Scientist: The target is protein cereblon from Schizaphis graminum, possibly a single domain of it: MQKFMCARSGCGIPICNMSNVFPMSPEGPQGTYCNSWGKIHDMITVTELDEDLNVTTVGTPSTECCWFPGYQWTIIMCPNCHSHLGWNYLVEDNLPLTPKLFYGLCVSAITSIKDYLVPDRERLEEINDGEMLITF

The starting nanobody, numbered sequentially, is: EVQLQASGGGLVQAGGSLRLSCAASRSLSDFISMGWYRQAPGKQRELVASIFIDGKTNYPDSVKGRFAISRDNAENTVYLQMNSLKPEDTAVYYCNTELDADDEFWGQGTQVTVSS

In silico complex, binder last:
Amino acid sequence: MQKFMCARSGCGIPICNMSNVFPMSPEGPQGTYCNSWGKIHDMITVTELDEDLNVTTVGTPSTECCWFPGYQWTIIMCPNCHSHLGWNYLVEDNLPLTPKLFYGLCVSAITSIKDYLVPDRERLEEINDGEMLITF
Amino acid sequence: EVQLQASGGGLVQAGGSLRLSCAASRSLSDFISMGWYRQAPGKQRELVASIFIDGKTNYPDSVKGRFAISRDNAENTVYLQMNSLKPEDTAVYYCNTELDADDEFWGQGTQVTVSS
């Protein structure tokens, strides 16, 4: 089974199974998102983190400039090296959206043991480094 | 771009104290996290203190209770107060800041030497 690992030099703890990748947007599980300051993040969405991984959350949930309507985001940090991993996304109260909780991982924050991608559909696309790209 | 200037290292007797400073070239409120790392010869670099944008701090057991990270937003400076120093604390200490997963920055090291 292939895993994403924390990419910080000297860390490398496991984050989640690569099989947890899912397409949260029509463009696929990996996308480019621009925050309110103009910073561009390359992000991949996953359904779950490893059960024993206790990510550090920073701040409180916010809906400001959220890239996924109906969700609130919270910053998540690696529990081992404290580098920024990305965000969790929790559905706003009483909205009938699925999934209720998912995670966006900054591609720069993760690396993999093996170089492949498992697409959920034909138009998806990738983890870098010679990985099979998910295309739309 | 972020420039970090670490200072305050030196030679100190066991049981003594030092305070390290890390001056940043931009507002500390822009960083999601700030921290101090150390590396002794032949060892891997290790985290010794971190402070997040929300004020939470974190320390490994080896320094918990002896080291304290703090910041002064008016001076754009992060501090590491090191008390009850031991010879095993001898290392080069580096400060680090992170805007996000894509942008982290490192200061040049400052040597701390604790004599027995």
């Amino acid at each position: 089974m292939q895993k994403f690992m924390c990419a910080r030099s000297g860390c490398g703890i496991p984050i989640c199974n690569m099989s947890n990748v899912f397409p949260m947007s029509p463009e696929g599980p990996q996308g480019t998102y621009c925050n309110s300051w103009g910073k561009i993040h390359d992000m991949i969405t996953v359904t779950e983190l490893d059960e024993d991984l206790n990510v550090t959350t920073v701040g409180t949930p916010s809906t400001e400039c959220c890239w996924f309507p109906g969700y609130q985001w919270t910053i998540i940090m690696c529990p081992n090296c404290h580098s920024h991993l990305g965000w969790n996304y929790l559905v706003e109260d009483n909205l009938p959206l699925t999934p209720k909780l998912f995670y966006g991982l900054c591609v720069s924050a993760i690396t993999s043991i093996k170089d492949y991608l498992v697409p959920d559909r034909e138009r998806l696309e990738e983890i870098n480094d010679g990985e099979m790209l998910i295309t739309f | 771009e972020v420039q970090l200037q670490a200072s305050g290292g030196g030679l100190v007797q066991a049981g003594g104290s030092l305070r390290l400073s890390c001056a940043a070239s931009r507002s500390l409120s822009d960083f999601i996290s700030m921290g101090w790392y150390r590396q002794a010869p032949g060892k891997q670099r290790e985290l010794v203190a971190s402070i997040f944008i929300d004020g939470k701090t974190n320390y490994p057991d080896s320094v918990k209770g002896r080291f304290a990270i703090s910041r002064d937003n008016a001076e754009n400076t992060v501090y590491l107060q090191m008390n009850s120093l031991k010879p095993e604390d001898t290392a080069v200490y580096y400060c680090n800041t992170e805007l996000d997963a894509d942008d982290e920055f490192w200061g040049q090291g400052t040597q701390v030497t604790v004599s027995s």

All structures and outcomes here are predictions from modeled interfaces, not measurements.

What happens with Ile32→Asp in CDR1 and Phe52→Leu in CDR2?

Colleague: That variant scores below the starting design, our template. Binder Ile32 rests against target Ile75, Met77 and His84, and Phe52 against Thr56, Val58, Met77 and His82. The variant has no reliable pose. Adding charge and shrinking a side chain could each disturb this largely hydrophobic patch.

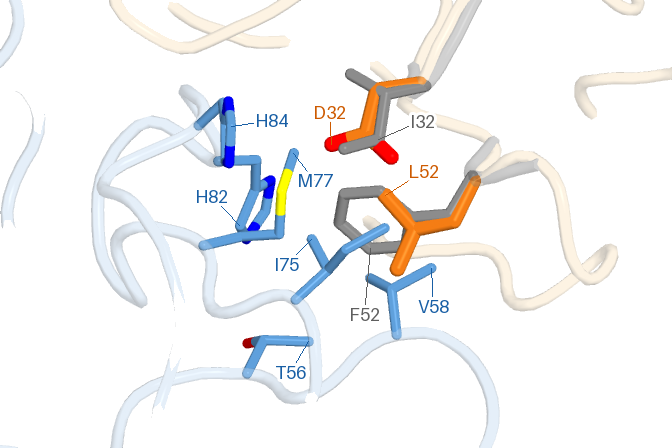
Ile32→Asp and Phe52→Leu overlaid on the earlier pose near target Val58, Ile75, Met77 and His82, with old side chains gray, new ones orange and target residues blue. Dashes in these pictures mark polar contacts in a single prediction; the discussion ignores those that don't recur across predictions.

Scientist: And Ala101→Pro in CDR3?

Colleague: It is expected to hurt. Alanine nestles against target His84 and Cys106, its backbone hydrogen-bonding to His84 and Ser108. Proline lacks an amide hydrogen and constrains the loop, which may explain why its placement is uncertain.

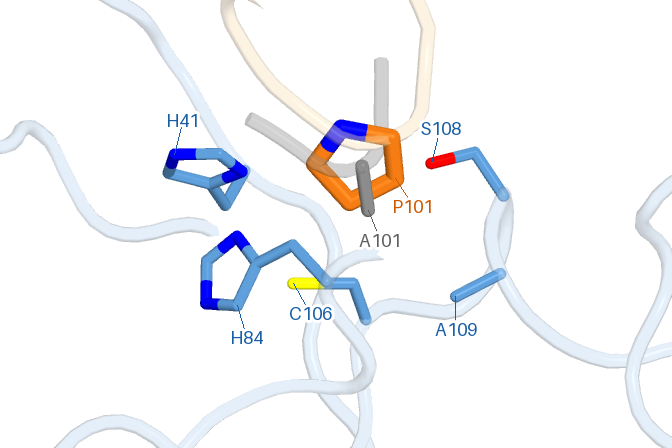
Ala101→Pro with target His84, Cys106 and Ser108.

Scientist: What about Asp54→His in CDR2?

Colleague: It scores below the template. Aspartate touches target Val58 and hydrogen-bonds to the Gly59 backbone. Histidine yields no dependable pose, so a short hydrogen-bond acceptor may fit best here.

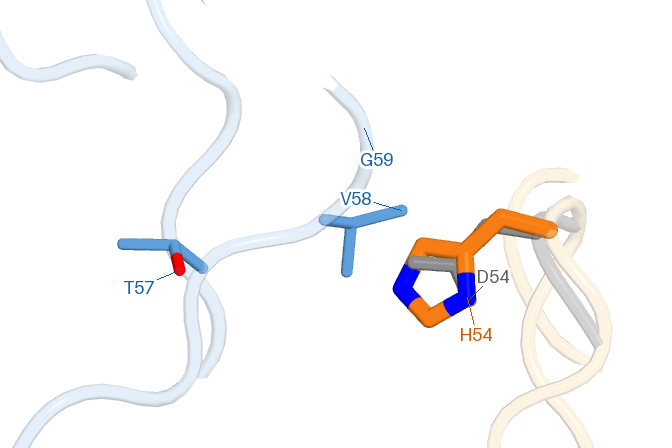
Asp54→His overlaid on the earlier pose, with target Thr57, Val58 and Gly59.

Scientist: How does Ala101→Leu do?

Colleague: This swap is expected to hurt, and the binding mode becomes unclear. Leucine retains the amide hydrogen, so its bulk is the likelier problem beside target His84 and Cys106.

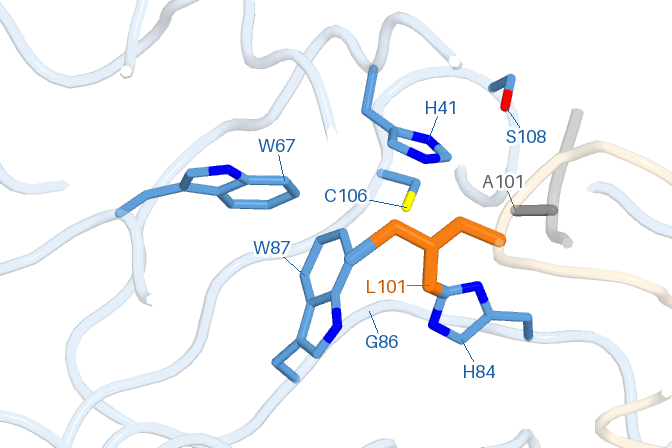
Ala101→Leu with target His41, His84, Cys106 and Ser108.

Scientist: Suppose we combine Asp54→Ile with Glu98→Leu in CDR3?

Colleague: The pair scores below the template. Binder Glu98 forms a salt bridge with target Arg8, lies against Ser83 and His84, and hydrogen-bonds to the His84 backbone. Hydrophobic side chains can replace neither those bonds nor the one from Asp54 to target Gly59. The pose is unresolved, and either swap could be responsible.

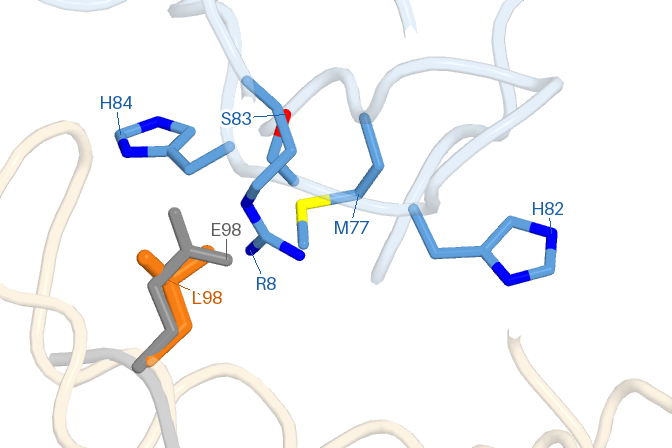
Glu98→Leu overlaid on the earlier pose, with target Arg8, Ser83 and His84.

Scientist: What does Glu104→Gln in CDR3 do?

Colleague: It scores far above the template and takes its place. The salt bridge to target Arg8 dwindles to a faint contact. Binder Tyr37 also loses its hydrogen bonds to Arg8 and the Cys81 backbone, and Leu47 leaves target His82. These losses don't explain the gain, though removing a charge might ease repulsion within the acidic CDR3.

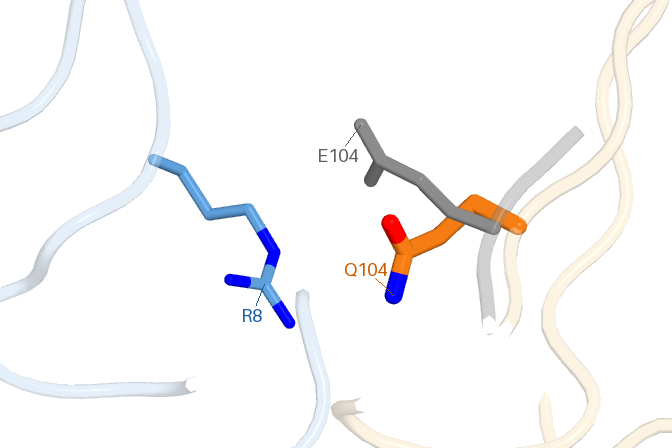
Glu104→Gln with target Arg8.

Scientist: How does Ala101→Pro fare on this template?

Colleague: It is expected to hurt badly. The alanine backbone now hydrogen-bonds to target Arg8 and His84, and the residue sits against His84, Cys106 and Ala109. With proline no convincing pose emerges, again suggesting an unsuitable backbone.

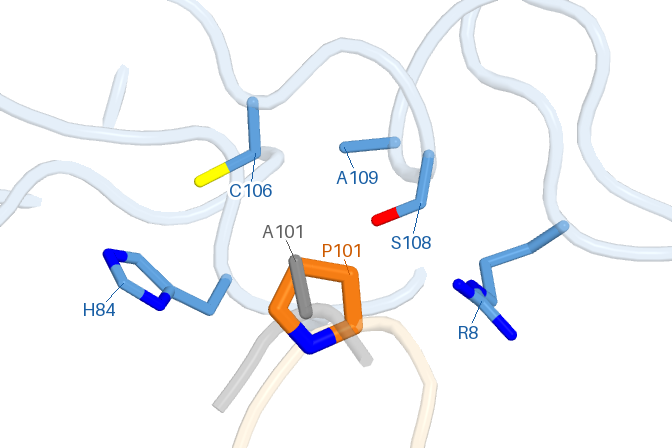
Ala101→Pro with target Arg8, His84, Cys106 and Ala109.

Scientist: And Asn58→Tyr in CDR2?

Colleague: That is expected to help, and it becomes the template. Both residues lean on target His82, but an aromatic ring plausibly covers histidine better. Binder Leu47 regains contact with His82, while Phe52 slips off target Thr56 and Asp102 off target Lys39.

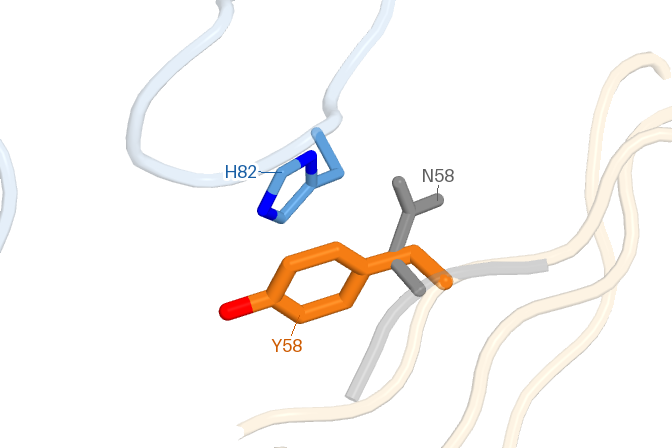
Asn58→Tyr with target His82.

Scientist: What comes of Glu98→Ser?

Colleague: The variant scores far below the template. Serine holds no lasting contact, giving up the salt bridge to target Arg8 and the interactions with Ser83 and His84. Binder Asp102 returns to target Lys39, but that doesn't compensate. Glutamate's reach and charge probably both matter.

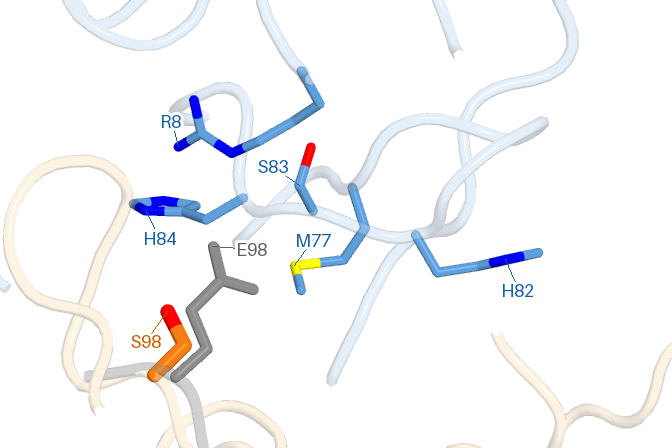
Glu98→Ser with target Arg8, Ser83 and His84.

Scientist: How about Ile32→Phe?

Colleague: It is expected to hurt considerably. Phenylalanine keeps target His84 but trades Ile75 and Met77 for His41, and the binder shifts. Binder Asp30, Phe52 and Ile53 pick up target Lys39, Ile75 and Trp37 respectively, yet Asp54 loses target Val58 and Gly59. The ring seems too large for the original arrangement.

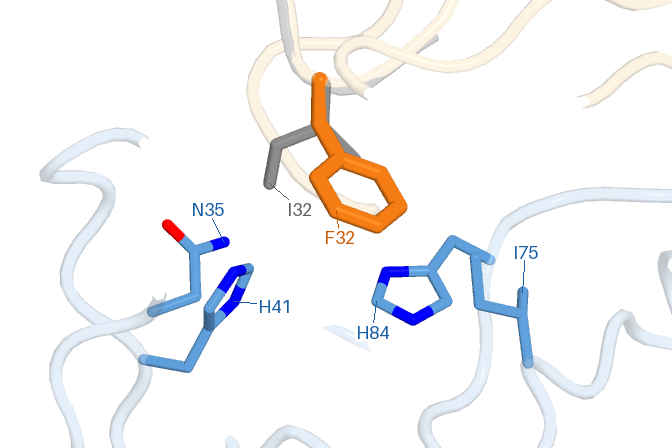
Ile32→Phe with the old binder overlaid on the new pose, near target His41, Ile75 and His84.

Scientist: What about Asp100→Asn in CDR3?

Colleague: It scores far below the template. Asparagine still touches target Lys39 and His41, but the salt bridge to Lys39 is gone, even as binder Asp102 moves against that lysine. Since the shape hardly changes, the missing charge is the likely cause.

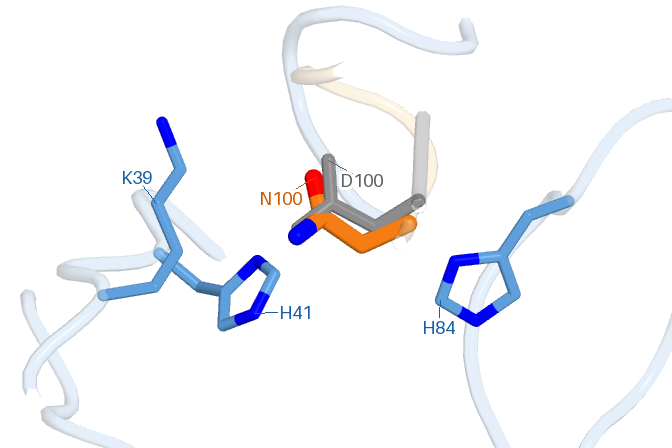
Asp100→Asn with target Lys39, His41 and His84.

Scientist: And Asp30→Tyr in CDR1 together with Ser50→Arg in CDR2?

Colleague: This pair scores above the template and is carried forward. Asp30 only grazes target Trp37, and tyrosine finds no consistent partner. Ser50 has no stable contact by now, and arginine merely brushes target His82. The contacts leave the gain unexplained, and neither swap can be credited alone.

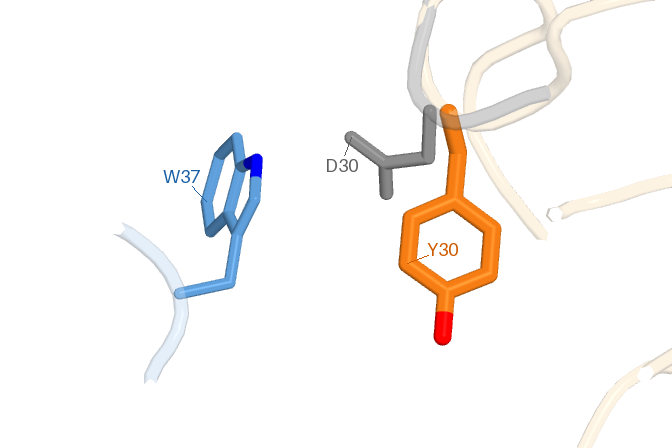
Asp30→Tyr with target Trp37.

Scientist: What if Asp54→Ile is paired with Ala101→Leu?

Colleague: Together they are expected to hurt a great deal, and no trustworthy pose results. Isoleucine cannot make aspartate's hydrogen bond to the target Gly59 backbone, and leucine may crowd target His84 and Cys106. Their separate shares are unknown.

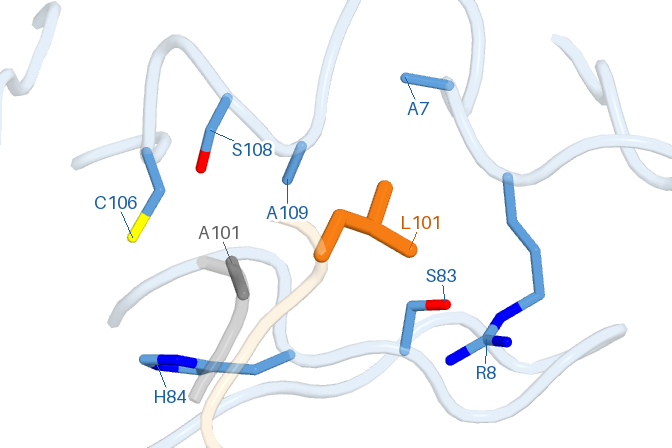
Ala101→Leu with target Arg8, His84, Cys106 and Ser108.

Scientist: How do Ser33→Tyr in CDR1 and Tyr58→Lys do?

Colleague: That variant scores far below the template, with its placement in doubt. Ser33 just skims target Met77 and His82, perhaps leaving no room for a ring, while lysine removes the aromatic face against His82. Either could be to blame.

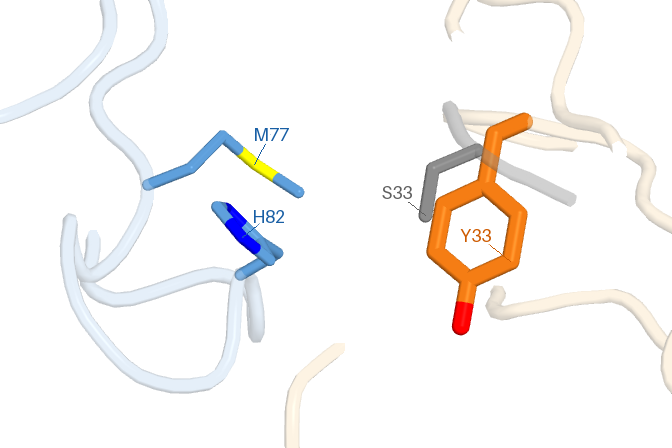
Ser33→Tyr with target Met77 and His82.

Scientist: And Ala101→Pro on the current template?

Colleague: It is expected to hurt severely. This time there is a pose: proline sits against target His84, Cys106 and Ala109, and binder Asp100 gains packing against target Lys39. But the backbone hydrogen bond to His84 disappears, suggesting that packing cannot substitute for it.

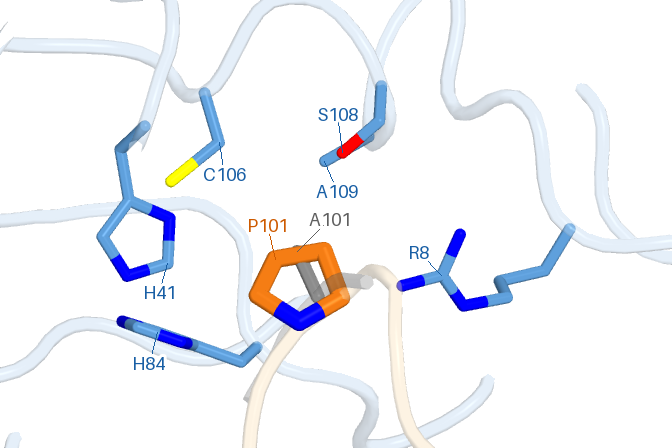
Ala101→Pro with target His84, Cys106, Ser108 and Ala109.

Scientist: What about Phe52→Arg with Glu98→Lys?

Colleague: The combination scores far below the template and has no credible pose. Arginine puts charge where phenylalanine meets target Val58, Met77 and His82, and lysine would face target Arg8 with a like charge. Both are plausible causes.

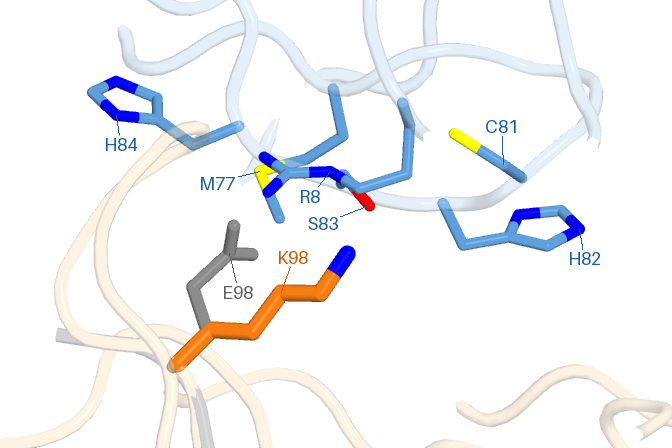
Glu98→Lys overlaid on the earlier pose, with target Arg8, Ser83 and His84.

Scientist: Which design comes out best overall?

Colleague: The one carrying Glu104→Gln, Asn58→Tyr, Asp30→Tyr and Ser50→Arg. It scores far above the start and has a confidently predicted interface, in which Gln104 hydrogen-bonds to target Arg8. Its sequence is: EVQLQASGGGLVQAGGSLRLSCAASRSLSYFISMGWYRQAPGKQRELVARIFIDGKTYYPDSVKGRFAISRDNAENTVYLQMNSLKPEDTAVYYCNTELDADDQFWGQGTQVTVSS

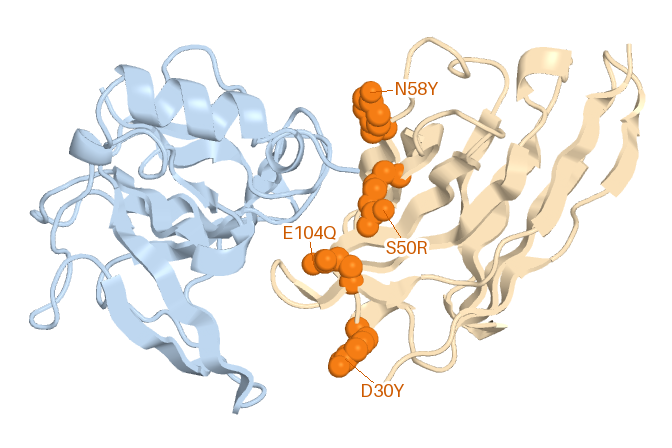
The final complex, target pale blue and binder pale orange, with side chains that differ from the start as orange spheres.

Scientist: So what does this target want from a binder?

Colleague: The predictions favor hydrophobic cover for target Val58, Met77, His82 and His84, supplied by binder Ile32, Phe52 and Tyr58 with support from Leu47. They favor acids at particular positions: binder Glu98 against target Arg8, Asp100 against Lys39, and Asp54 at the Gly59 backbone. Binder Asp103 also pairs with target Lys39, Asp102 bonds to Ser108, and Lys56 to the Thr57 backbone, though none is varied here. Binder position 104 does better with neutral glutamine, and position 101 with small alanine, whose backbone can bond to target His84.

On these predictions, avoid proline or bulk at binder position 101, a large ring at 32, histidine at 54, and losing the negative charge at 98 or 100. Charge at 32 or 52 also looks risky, though that evidence comes only from paired swaps.